Nanobody mutations at a helical face of acyl carrier protein

The nanobody covers a mostly helical surface of an acyl carrier protein from Tissierellia, where exposed hydrophobic side chains lie among charged ones. Every structure and binding outcome here comes from computation, with no experiment behind it.

Target sequence: MVFEKVKEFLQNAFKGKEINLDTKFREDLQADSIKVLSVIMDIEDEYNLELDEETIRSIVTVRDLVEYIEKNI

Starting nanobody: EVQLVESGGGVVQPGGSLRLSCAASGFAKHIISMAWYRQAAGIERELIASIDLFDDTYYVDSVKGRFTISRDNSENTMYLQMNSLRAEDTGLYYCARRYLDYGPYTYWGQGTLVTVSS

Structure prediction before any mutation:
Amino acid sequence: MVFEKVKEFLQNAFKGKEINLDTKFREDLQADSIKVLSVIMDIEDEYNLELDEETIRSIVTVRDLVEYIEKNI
Amino acid sequence: EVQLVESGGGVVQPGGSLRLSCAASGFAKHIISMAWYRQAAGIERELIASIDLFDDTYYVDSVKGRFTISRDNSENTMYLQMNSLRAEDTGLYYCARRYLDYGPYTYWGQGTLVTVSS
């Protein structure tokens, strides 16, 4: 459920890219700061979360993001 | 409202060093990047150094190897260490922060003057 929603956000932000739990934001998606923060803001709105900079910087893979969300909702 | 305050400017001899600081106050959540700009008399501000969310840095060629940008995440403060200063480094130094909250916005400090003269 969380992964499916996250994948939807990521597919909208990174069209044509493969999205799975092992996908890395920087290495596989070549995400820049604007793209990462835009996705994070979508997630904050969806789940009513606030991620601080340290947490955002620690998220390397889609799995990291999904696990963070699951642990905090 | 974000406010940025630079400090550390002054008069220094060629070959000397200065450390600039930029303290931020006010509320904004999602920082895209932080930067230092320099403005010499009669010309437009030029980007000289930046650091992004992932600590990737940029330096204009004229300062590369002499200037170092850094930040203290816990103190909301950015620094510019300036070594081996030259006369052409004279100018007004501005810090800037770019945020994504409510659209991409750039906030500017008021500037701190650096004068390199013998």

Residues are numbered sequentially along each chain, without an antibody numbering scheme. In the binder's CDR1, K29 forms a salt bridge with target E44, H30 lies against target L37 and M41, and I32 meets target I34. In CDR2, L53 and F54 supply packing, while D55 and D56 pair with target R57 and R26, respectively. Framework R71 pairs with target E53, and L100 of CDR3 rests on target L37 and M41. Each step mutates the template, meaning the best design so far.

Step 1 combines D52N and L53F in CDR2, and predicted binding is sharply reduced. In the template, D52 grazes target S33, while L53 fits against target S33, L37, E53 and R57 and has a backbone hydrogen bond with R57. The variant has no reliable pose. The larger ring may fit poorly or the lost charge may matter, but the effects cannot be separated. Neither mutation is kept.

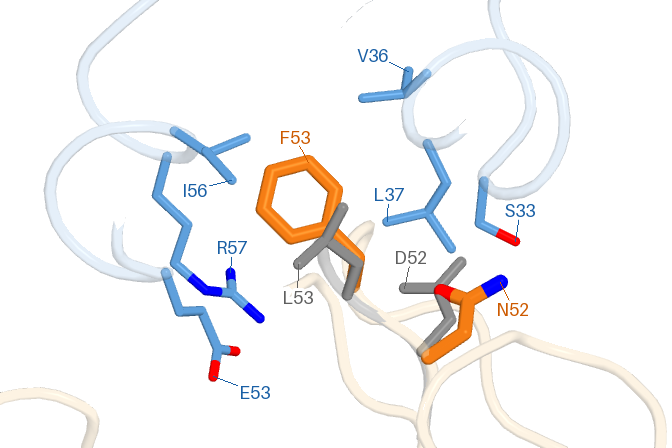
D52N and L53F, with old side chains in gray, new ones in orange, and target residues including S33, L37, E53 and R57 in blue. The close-ups each come from a single predicted structure, whose polar contacts are dashed; the description keeps to bonds found in a majority of the models.

Step 2, I31L in CDR1, ranks far lower and is set aside. I31 only brushes target L37 and E53, yet moving its side-chain branch leaves the binder's placement uncertain. Such light contacts do not explain so large a loss.

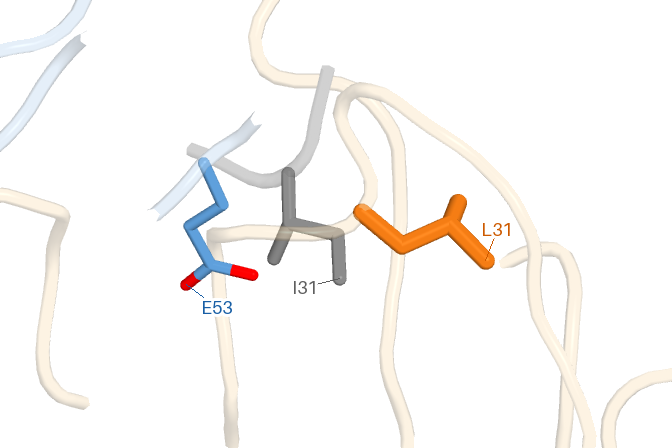
I31L beside target E53.

Step 3 makes D101S in CDR3 and leaves predicted binding essentially unchanged. Neither aspartate nor serine holds a steady contact with the target, which may be why the exchange matters little. Elsewhere, binder K29 loses its salt bridge to target E44. The template keeps D101.

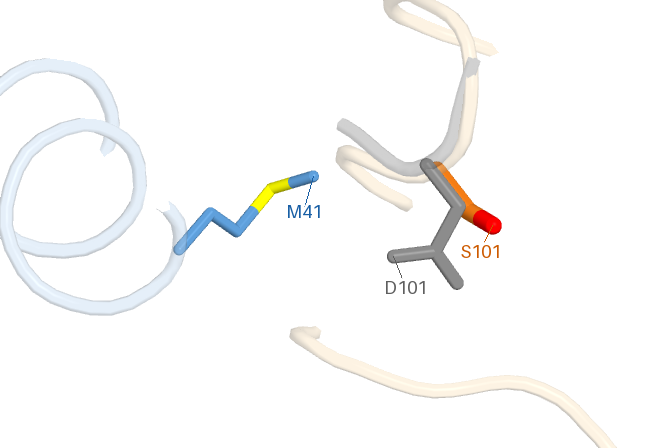
D101S shown with target M41.

Step 4, K29S in CDR1, is expected to reduce affinity greatly. Lysine reaches the carboxylate of target E44, whereas serine is short and neutral, and the variant cannot be placed with confidence. Length or positive charge probably helps here, although step 3 suggests that the salt bridge alone is not the explanation. K29 stays.

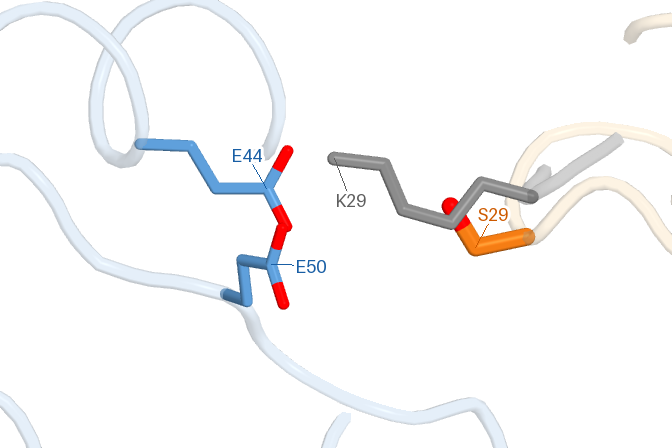
K29S laid onto the template's pose, with target E44 and E50.

Step 5 introduces I31Y in CDR1, which ranks lower and is dropped. The faint contacts of isoleucine with target L37 and E53 give way to an uncertain pose. Bulk alone is an unlikely cause, since the smaller leucine fares worse still. The loop may be sensitive to side-chain shape at this position.

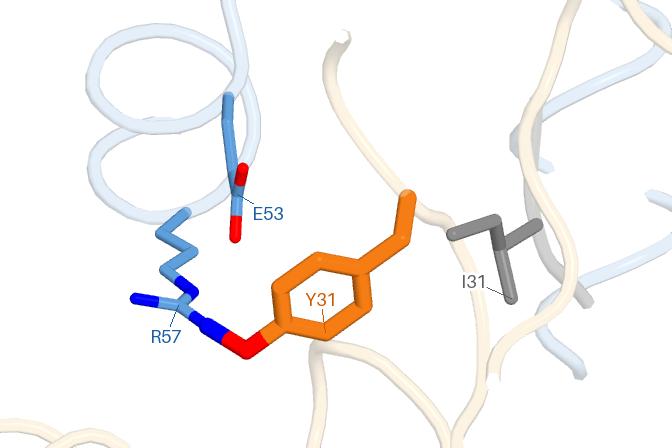
I31Y with target E53 and R57.

Step 6, H30M in CDR1, is predicted to destabilize the complex severely. Histidine lays its ring against target L37 and M41 while hydrogen bonding to target E44. Methionine is hydrophobic but cannot donate that bond, and no dependable pose emerges. This border between nonpolar and acidic surface seems to suit a residue that serves both, and H30 remains.

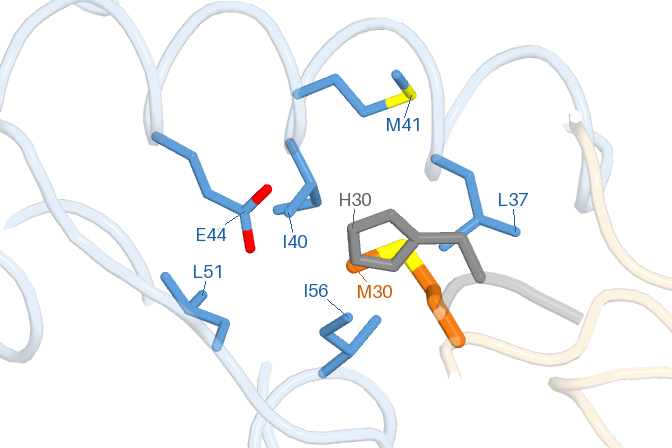
H30M among target residues including L37, M41 and E44.

Step 7 pairs I31L in CDR1 with Y105K in CDR3, and predicted binding is improved. L31 touches target L37 and E53 as lightly as isoleucine does, and neither residue at binder position 105 engages the target steadily. Since I31L alone ranks far lower, Y105K makes the difference in this pairing, though it is not tested by itself. Added positive charge might suit this acidic target, but the contacts offer no explanation. Both mutations enter the template.

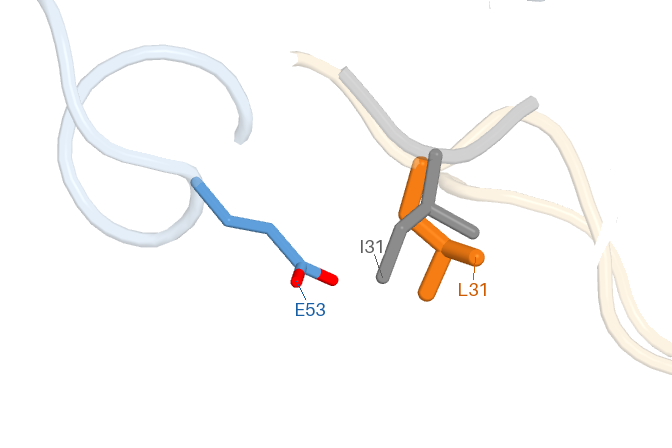
The I31L mutation of this pair, with target E53.

Step 8, I32D in CDR1, ranks about level with the new template. Isoleucine packs against target I34 and L37, whereas aspartate hydrogen bonds to target S33, including through the backbone. Binder L100 gains contact with target I34, and binder K29 loses its salt bridge. The gains and losses appear to cancel, and I32 is retained.

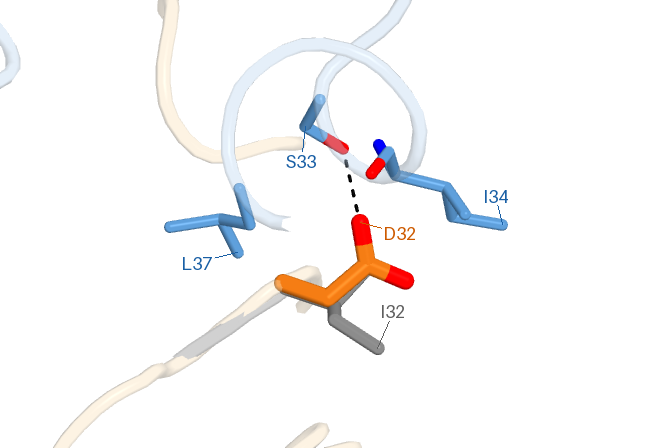
I32D with target S33, I34 and L37.

Step 9 makes Y102I in CDR3, with no appreciable change in predicted binding. Tyrosine only skims target M41 and isoleucine makes no lasting contact, so there is probably little to lose. The template keeps Y102.

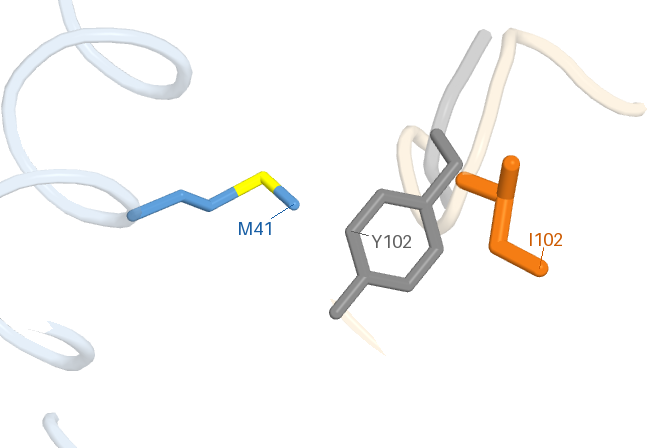
Y102I shown with target M41.

Step 10, F54E in CDR2, is far inferior by the score. Phenylalanine rests on target R26 and V36, while the glutamate variant finds no convincing pose. An acid could in principle pair with the arginine, but this site appears to need a broad nonpolar surface against R26 and V36. The mutation is discarded.

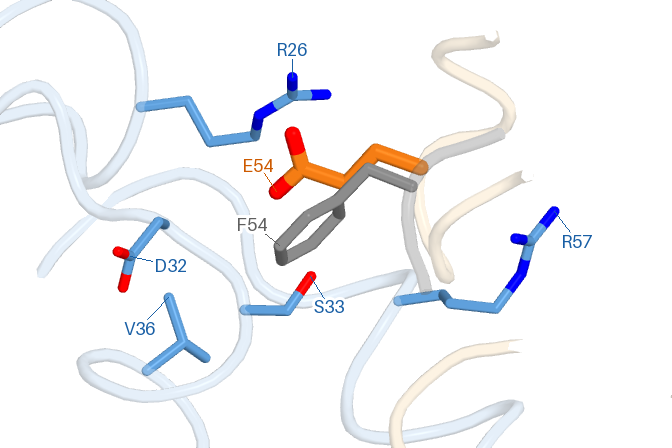
F54E laid onto the template's pose, with target residues including R26, D32 and V36.

Step 11 tries K29R in CDR1, and expected affinity stays about the same. Arginine preserves the salt bridge to target E44 and adds packing on target M41, while binder L53 gains a backbone hydrogen bond to target S33. Taken with K29S, this suggests that either long, positive side chain will serve. Lysine stays in the template.

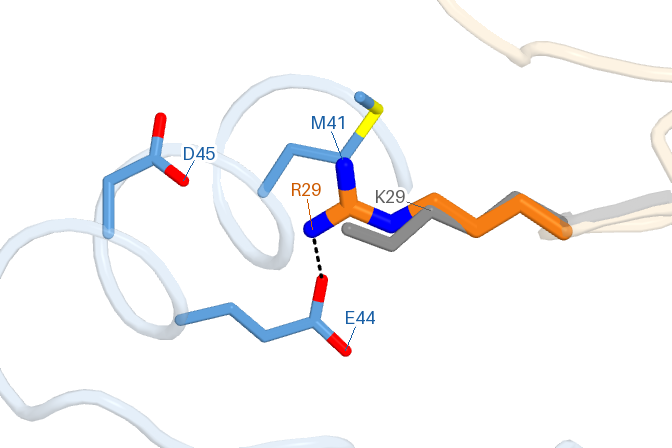
K29R with target M41, E44 and D45.

Step 12, F54L in CDR2, reduces predicted binding. Leucine still lies against target R26, adds a backbone hydrogen bond to it and meets target D32 and S33, but it loses target V36. It costs less than glutamate does, suggesting that hydrophobicity helps and that the ring's reach or flat face helps further. F54 is kept.

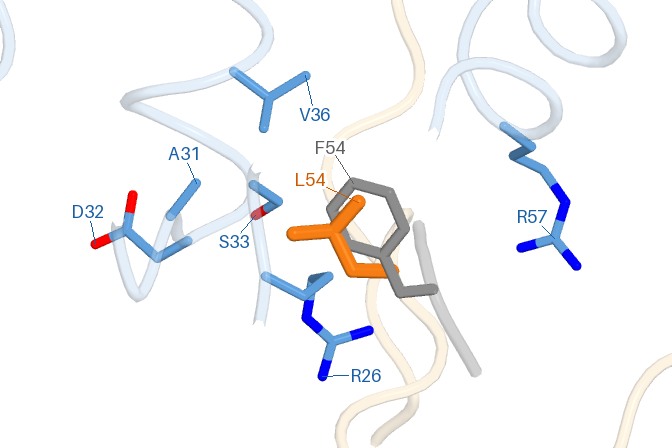
F54L among target residues including R26, D32, S33 and V36.

Step 13 introduces P104I in CDR3 and is expected to enhance affinity. Proline has no steady partner on the target, whereas isoleucine just reaches target I34. Binder L53 also gains a backbone hydrogen bond to target S33, though the same bond accompanies no improvement in step 11. The direct contact is small, so freeing the backbone from proline's ring may contribute. P104I joins the template.

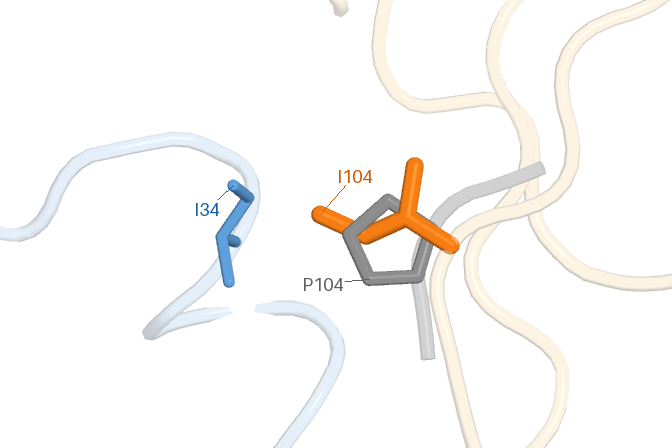
P104I beside target I34.

Step 14 combines D55N in CDR2 with L100Y in CDR3, and the ranking hardly moves. Asparagine gives up the salt bridge with target R57 for a glancing touch. Tyrosine keeps leucine's contacts with target L37, S38 and M41 and extends to target I34. Binder F54 spreads onto target S33 and R57, while binder K29 loses its salt bridge and binder L53 its bond to S33. The mutations may offset each other or each be neutral, and neither is carried forward.

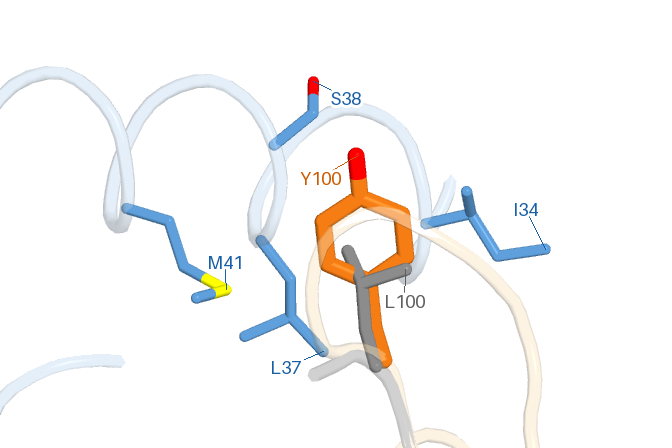
L100Y with target I34, L37, S38 and M41.

Step 15, L53N in CDR2, is predicted to destabilize the complex. Asparagine still hydrogen bonds with target S33 and R57, but leucine's packing on those residues and on target L37 and E53 disappears. Binder F54 picks up target S33, and binder K29 loses its salt bridge. Hydrogen bonds alone seem unable to replace the nonpolar fit, so L53 stays.

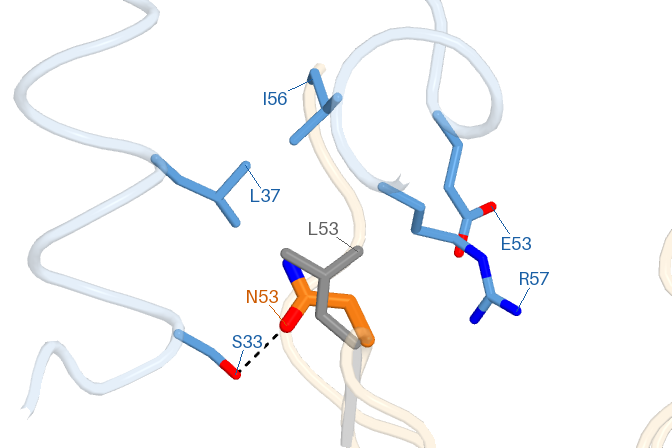
L53N with target S33, L37, E53, I56 and R57.

Step 16 makes D55Y in CDR2, which ranks higher and becomes the template. The salt bridge to target R57 is replaced by tyrosine packing against that arginine. Binder F54 now also lies against R57, while binder L53 gives up its packing there and its backbone bond to target S33. Aromatic rings often sit favorably against arginine's flat, charged group, which may be worth more here than an exposed ion pair.

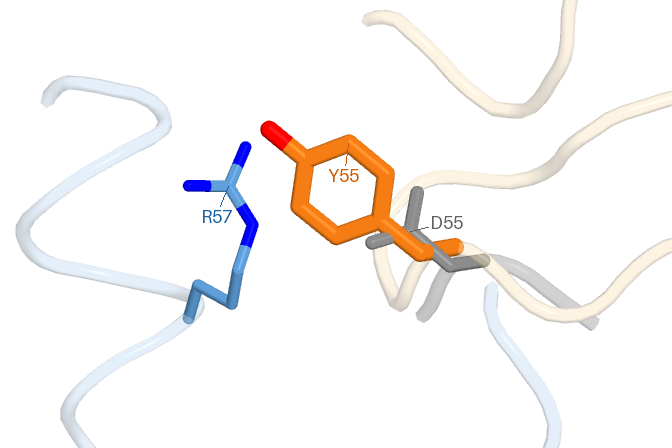
D55Y beside target R57.

The best design overall carries I31L, D55Y, P104I and Y105K. It ranks far above the starting nanobody, and its interface is predicted with confidence.

Final nanobody: EVQLVESGGGVVQPGGSLRLSCAASGFAKHLISMAWYRQAAGIERELIASIDLFYDTYYVDSVKGRFTISRDNSENTMYLQMNSLRAEDTGLYYCARRYLDYGIKTYWGQGTLVTVSS

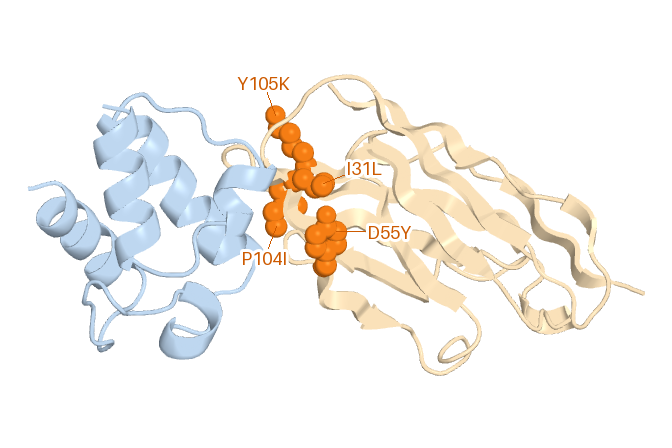
The whole final complex, with the target in pale blue, the binder in pale orange and side chains that differ from the start as orange spheres.

The predictions favor a binder whose CDR2 packs closely between target R26 and R57. That means leucine at binder position 53 against target S33, L37 and E53, an aromatic ring at 54 reaching target R26 and V36, and tyrosine at 55 against target R57. In CDR1 they favor a long, positive side chain at 29 near target E44, and histidine at 30 to cover target L37 and M41 while hydrogen bonding to E44. Binder L100 covers the same nonpolar patch from CDR3. The salt bridges of binder D56 and R71 are present in the final design, but no step tests them.

At the margins, the predictions favor isoleucine over proline at binder position 104 and accept L31 when K105 accompanies it, while binder positions 32, 101 and 102 tolerate the replacements tried. The binder changes to avoid are serine at 29, methionine at 30, leucine or tyrosine introduced alone at 31, asparagine at 53, the D52N and L53F pair, and loss of the ring at 54, above all to an acid.